The target is a STAS/SEC14 domain-containing protein from Cytophagales.

Target sequence: MNSLPQAKEGHYFQNAAGKLSHNPAGFVRMVWSAERAPIEVIKAFYEQALALLLNSGSRKILSDHGLRAPLSGPAQEWLTENWMPRAISQARARYCAIVEGADPMHRLSTQSVVASSPSGLVFQRFSNAEEAQAWLVNARI

Starting minibinder sequence: MTKEEISKMSLEELVEFLKNSGEDLSAEEAEAVFDRFNEILEEFGIYYYSPRPSPKALLKILEIIKEAEERDYDPATLSLKMSLAYVEDAQ

Backbone model:
Amino acid sequence: MNSLPQAKEGHYFQNAAGKLSHNPAGFVRMVWSAERAPIEVIKAFYEQALALLLNSGSRKILSDHGLRAPLSGPAQEWLTENWMPRAISQARARYCAIVEGADPMHRLSTQSVVASSPSGLVFQRFSNAEEAQAWLVNARI
Amino acid sequence: MTKEEISKMSLEELVEFLKNSGEDLSAEEAEAVFDRFNEILEEFGIYYYSPRPSPKALLKILEIIKEAEERDYDPATLSLKMSLAYVEDAQ
């Protein structure tokens, strides 16, 4: 049994789009809210995720879509054409584990985003956060 | 300054305090500044936790909010501007 306290995941940032935290196993966790936030707020959330990747040195992302509202077409386009290339080139992001959302329309959005994503990110989709985290921890850099 | 004094500062007072204090904040002052900063950001539904933004990043964000009050910027656009300023500081 552990004789020492386990390091805790640290909350970093929150806005209407969701909550960001850093797990000491070396990944950023994005927990999306159910709110239909304006695209600028969604972008702000992704920009803070990028800042956390940069500041933590992590190259792994867990995106928990459980409550997440469907992404608009413009948001999907910005994500795949603007943010993801920067996350790859600037923060060297490599792996993204996705916990599937409950909303079928959001799951279609996720499918479209993954299909359109740049080749530098490796995606895997999961039905629960525990499996997603296990996959990320074992993913080789 | 005391925690109580910092907790009562207006946006403008907090900006001026950070400009004048630079990196010379005591641990007590730094905690109070961060707490006041989060109180101001509550209007936008934004919260920072740990690690805290640097005093430099705090000042940049507060100056953006001050400018927005003068120009009546849309809150969502303001939220993005604050995040982009923080990312620039992280690089």

All structures and binding outcomes here are computed predictions, not measurements.

## Asparagine in place of Leu80

Binder Leu80, in helix 5, rests against target Glu40, Lys43 and Ala44. The asparagine variant is expected to bind the target far less avidly than the parent sequence, which is kept. No reliable bound arrangement emerges, perhaps because a small polar amide cannot cover the surface that leucine does.

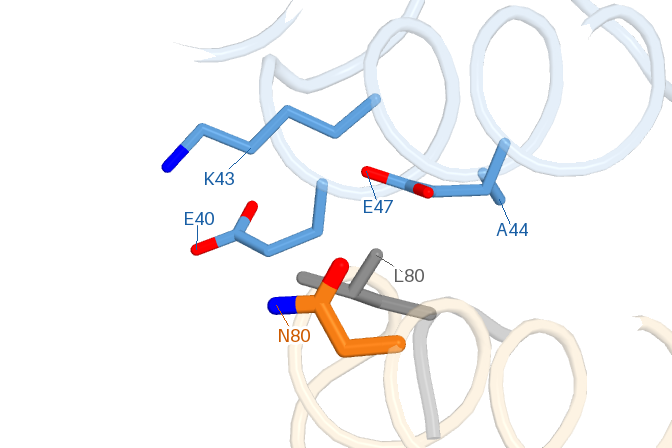
Asparagine (orange) in place of Leu80 (gray), overlaid on the parent's pose, with target Glu40, Lys43, Ala44 and Glu47 (blue). Dashes in these pictures mark polar contacts in a single prediction; the text follows the consensus of the predictions, so the two can differ.

## Phenylalanine in place of Val87

Further along the binder helix, Val87 touches target Glu47. Phenylalanine, when placed here in the parent sequence, is predicted to shift binding very unfavorably. The complex cannot be modeled with confidence, and the ring may be too bulky for the site. Valine stays.

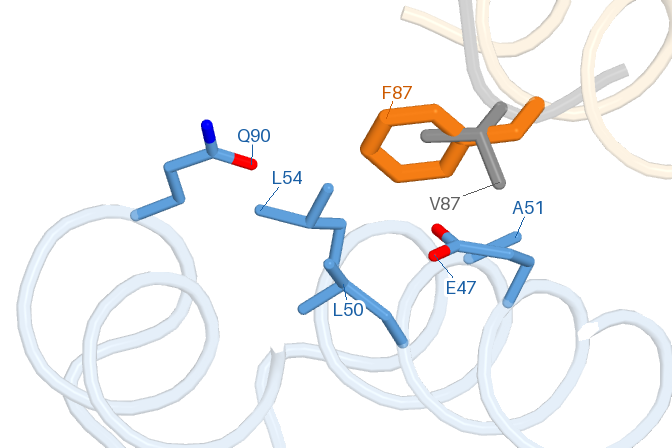
Phenylalanine in place of Val87, with target Glu47, Leu50, Ala51, Leu54 and Gln90.

## Valine in place of Leu80

This mutant shortens the binder side chain lying against target Glu40, Lys43 and Ala44. When it comes to valine, predicted binding gets much worse, so leucine is retained. No dependable binding geometry appears, suggesting that hydrophobicity without enough reach is insufficient here. Valine also favors helices less than leucine does.

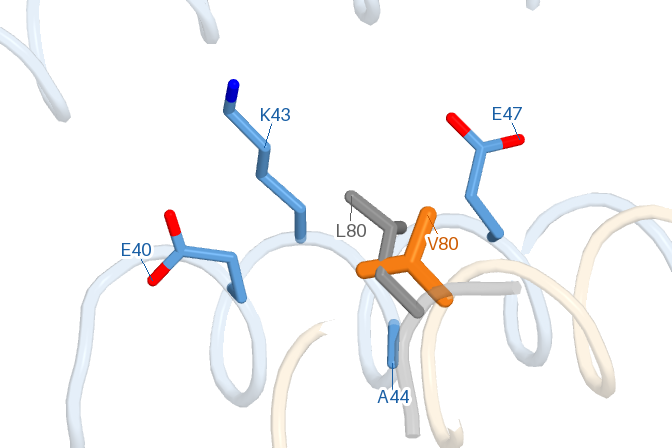
Valine in place of Leu80, with target Glu40, Lys43, Ala44 and Glu47.

## Tyrosine in place of Ser83

Binder Ser83, in helix 5, sits against target Ala44 and Gln48 and hydrogen-bonds to the Ala44 backbone. Introduced into this binder, tyrosine is a major setback for modeled binding and is dropped. The mutant's placement is uncertain, plausibly because a large ring cannot fit where the helices approach so closely.

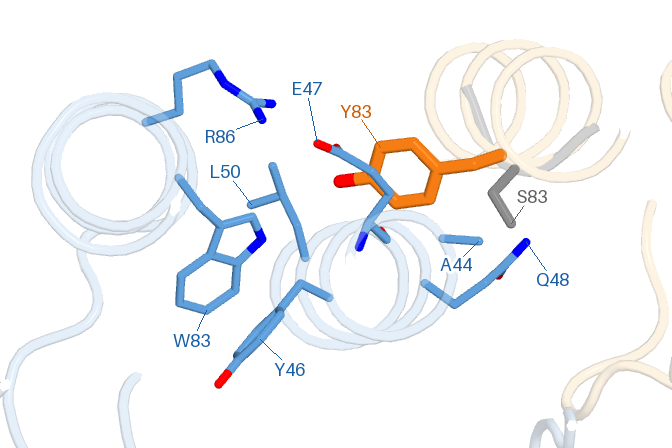
Tyrosine in place of Ser83, overlaid on the parent's pose, with target residues including Ala44, Glu47 and Gln48.

## Methionine in place of Leu58

Leu58, in binder helix 4, has no consistent contact with the target. The methionine variant is predicted to bind more avidly, and it becomes the parent sequence. Methionine makes no lasting contact either, while binder Tyr49 loses its packing against target Phe13. The contacts do not explain the gain.

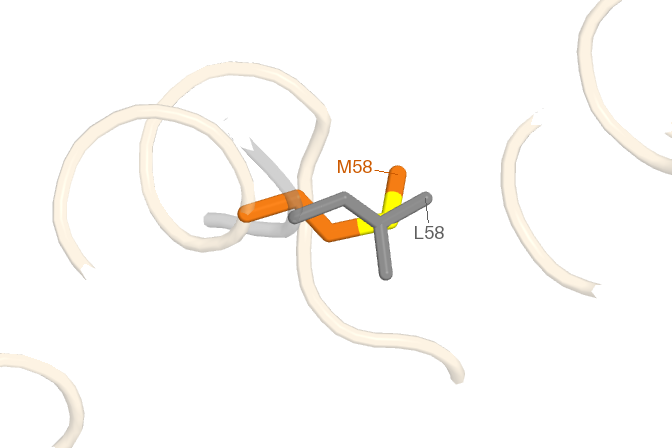
Methionine in place of Leu58, with no target residue near enough to draw.

## Glycine in place of Ser50

Binder loop residue Ser50 shares a backbone hydrogen bond with target strand residue His11. Glycine, when placed in the parent sequence, shifts predicted binding very favorably and is carried forward. The backbone bond now goes to target Tyr12. Binder Tyr48 also settles against Tyr12, giving up target Phe13 and Gln48. Lacking a side chain, glycine may let the loop bend to fit the strand better.

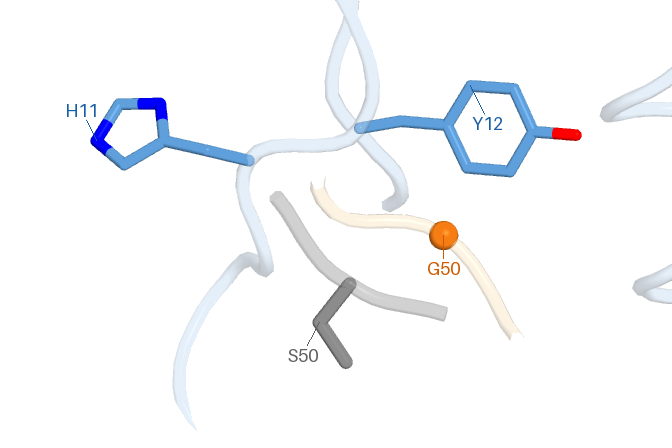
Glycine in place of Ser50, with target His11 and Tyr12.

## Phenylalanine in place of Tyr49

Binder Tyr49 lies against target His11 and Tyr12, with a backbone hydrogen bond to the latter. With phenylalanine, computed binding stays about where it was, and the parent sequence stands. The same contacts persist, so the hydroxyl appears dispensable.

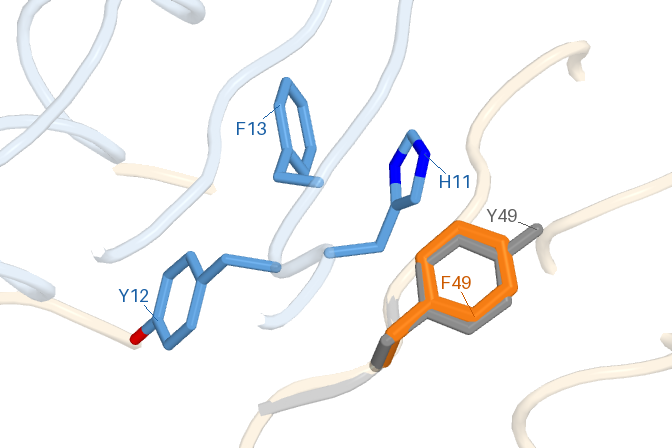
Phenylalanine in place of Tyr49, with target His11, Tyr12 and Phe13.

## Tryptophan in place of Tyr48

In the same binder loop, Tyr48 leans on target Tyr12. Introduced here, tryptophan is a large predicted setback and is not kept. It touches both Tyr12 and Gln48 of the target, so the contacts alone do not account for the loss. Its larger ring might strain the loop's fit.

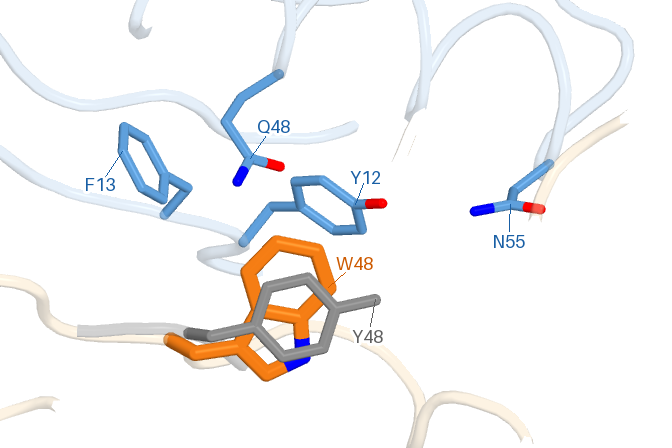
Tryptophan in place of Tyr48, with target Tyr12, Phe13, Gln48 and Asn55.

## Glutamine in place of Val87

Binder Val87 now nestles among target Glu47, Leu50 and Ala51. The glutamine variant is expected to bind far less avidly than the parent sequence, so valine remains. No convincing complex is modeled. As with phenylalanine, size may be the problem, and an amide is a poor match for this largely nonpolar patch.

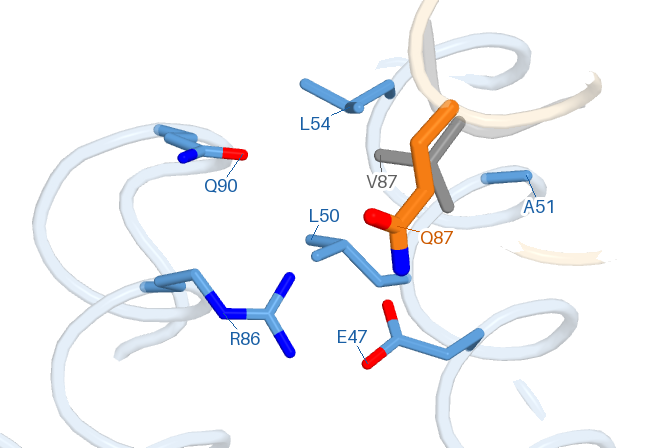
Glutamine in place of Val87, overlaid on the parent's pose, with target residues including Glu47, Leu50 and Ala51.

## Glutamine in place of Phe37

Phe37, in binder helix 3, makes no sustained target contact. Glutamine, when placed in the parent sequence, favorably shifts modeled binding and is adopted. It has no regular target partner either. Elsewhere, binder Tyr48 gains a hydrogen bond to target Tyr12 and packing against target Gln48. Binder Ser79 gains a hydrogen bond to target Asn15, while binder Ser83 loses its bond to the target's Ala44 backbone. The benefit is presumably indirect, through a change in how the binder sits.

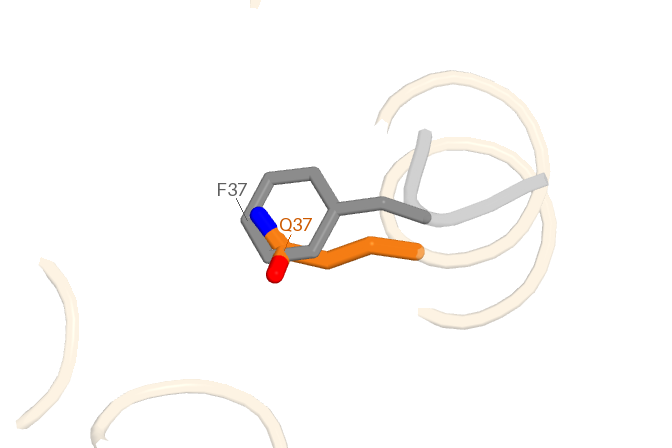
Glutamine in place of Phe37, with no target residue near enough to draw.

## Leucine in place of Tyr48

Binder Tyr48 now touches target Tyr12 and Gln48 and hydrogen-bonds to Tyr12. When it comes to leucine, predicted binding gets worse, so tyrosine stays. Leucine contacts target Phe13 instead, binder Pro51 meets target Asn55, and binder Gly50 loses its backbone bond to target Tyr12. Together with the tryptophan mutant, this suggests that tyrosine's particular shape helps seat the loop.

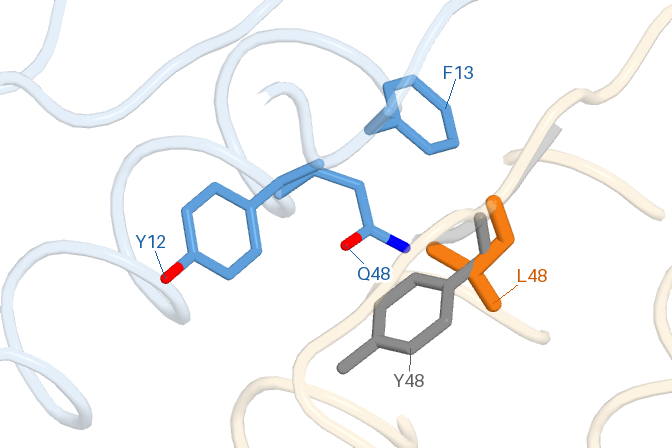
Leucine in place of Tyr48, with target Tyr12, Phe13 and Gln48.

## Serine in place of Gly50

This replacement restores the starting residue where binder Gly50 bonds to the backbone of target Tyr12. Reintroduced into this binder, serine is a severe setback for predicted binding, and glycine is retained. Serine loses the bond and only grazes target His11 and Tyr12. New contacts from binder Tyr48 to target Phe13 and binder Ala90 to target Ala51 apparently cannot compensate, supporting the idea that the loop needs glycine's freedom.

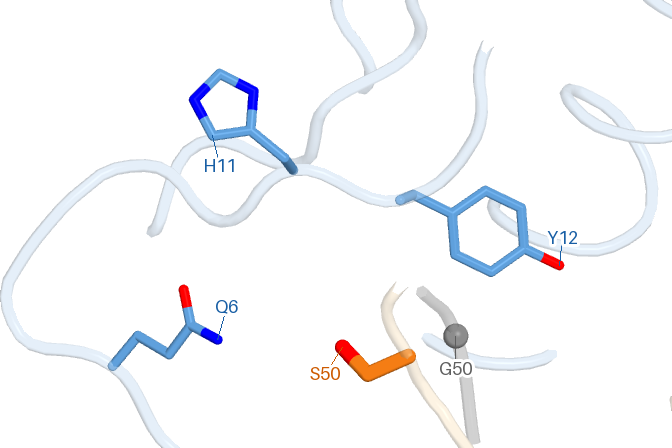
Serine in place of Gly50, with target Gln6, His11 and Tyr12.

## Histidine in place of Leu80

Binder Leu80 still covers target Glu40, Lys43 and Ala44. The histidine variant is predicted to bind about as well as the parent sequence, which is kept. Histidine touches target Glu40, Lys43, Glu47 and Trp78 and hydrogen-bonds to Glu47. Binder Ser79 switches its bond from target Asn15 to the Glu40 backbone, and binder Ser83 regains its bond to target Ala44 and meets Glu47. Binder Tyr48 loses its bond to target Tyr12, and binder Ala76 leaves target Pro38. These changes may cancel out. Histidine seems to offer reach that asparagine and valine lack, although those were tested in an earlier parent sequence.

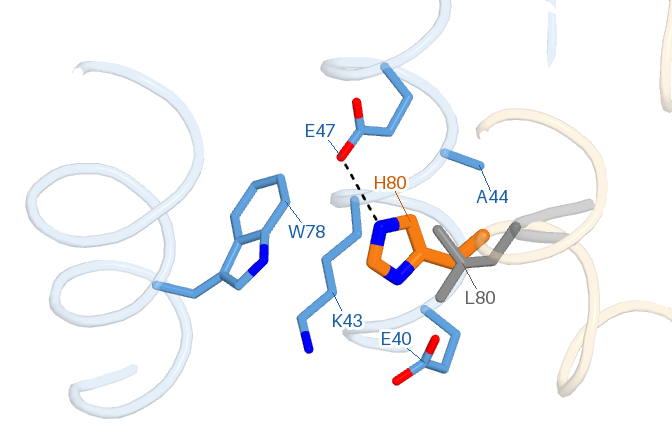
Histidine in place of Leu80, with target Glu40, Lys43, Ala44, Glu47 and Trp78.

## Tryptophan in place of Gly45

Binder loop residue Gly45 just brushes target Gln14 and Asn15. Tryptophan, when placed in the parent sequence, leaves computed binding roughly where it was and is not adopted. It only skims those residues and target Ala16, so its ring probably buries little surface.

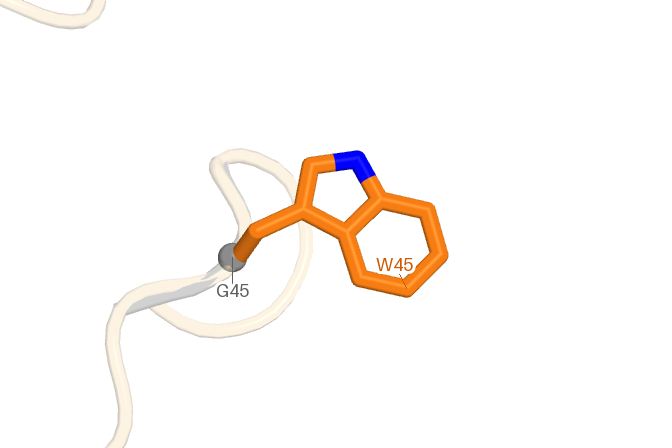
Tryptophan in place of Gly45, with no target residue near enough to draw.

## Glutamine in place of Leu84

Leu84, in binder helix 5, rests on target Glu47. With glutamine, expected binding stays about the same, and the parent sequence is unchanged. The contact survives, suggesting that it does not require a hydrophobic side chain.

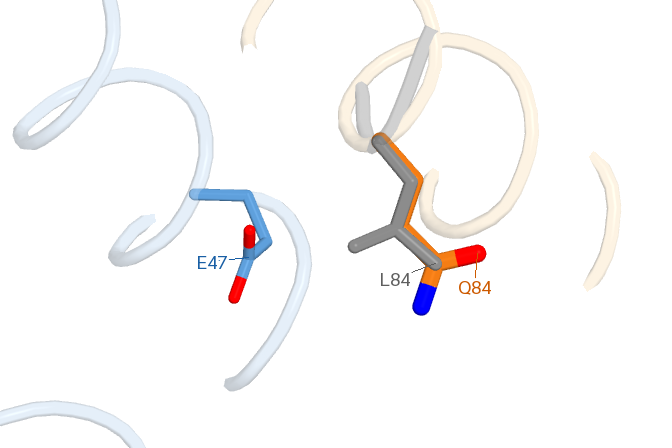
Glutamine in place of Leu84, with target Glu47.

## Serine in place of Gly45

Binder Gly45 makes only glancing contact with target Gln14 and Asn15. Introduced into this binder, serine is a neutral change for predicted binding, and glycine stays. Its contacts are equally faint, consistent with a tolerant position at the interface edge.

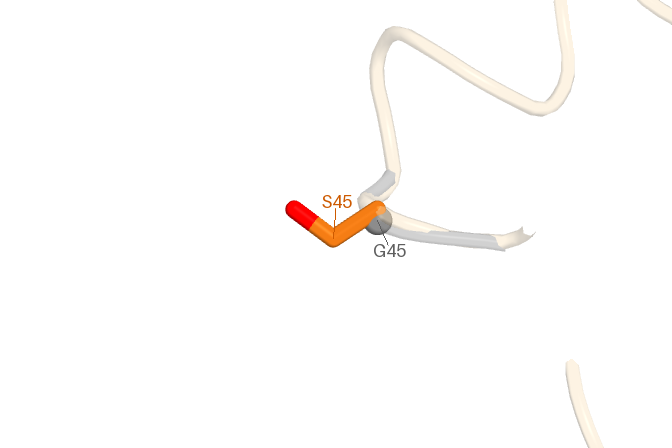
Serine in place of Gly45, with no target residue near enough to draw.

## What the predictions favor

The best design carries glutamine in place of Phe37, glycine in place of Ser50 and methionine in place of Leu58. It is predicted to bind far better than the start, with a confidently modeled interface.

Final sequence: MTKEEISKMSLEELVEFLKNSGEDLSAEEAEAVFDRQNEILEEFGIYYYGPRPSPKAMLKILEIIKEAEERDYDPATLSLKMSLAYVEDAQ

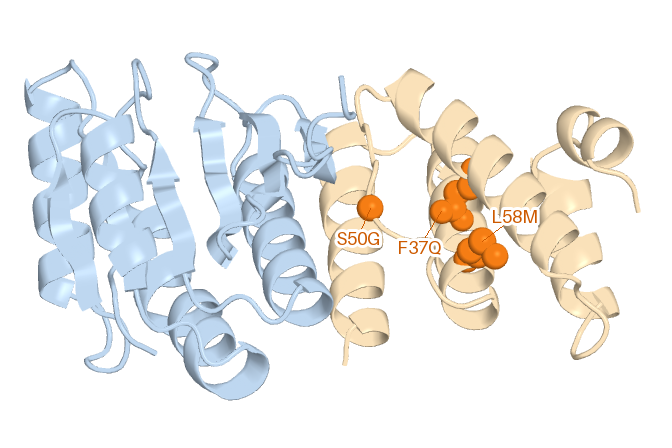
The final complex, with the target pale blue, the binder pale orange and the side chains that differ from the start as orange spheres.

The predictions favor a binder that engages two target surfaces. Along the target strand from His11 to Gln14, binder residues 46 to 51 supply packing and backbone hydrogen bonds. Glycine is preferred at 50 and tyrosine at 48, while either tyrosine or phenylalanine serves at 49.

Against the target helix spanning Glu40 to Leu54, the modeled binder does best with leucine or histidine at 80, a small serine at 83 and a compact, nonpolar valine at 87. Binder positions 45 and 84 tolerate the replacements tried, and Gln37 and Met58 seem to help indirectly. The models argue against shorter side chains at 80, a bulky ring at 83, larger residues at 87, tryptophan or leucine at 48, and serine at 50.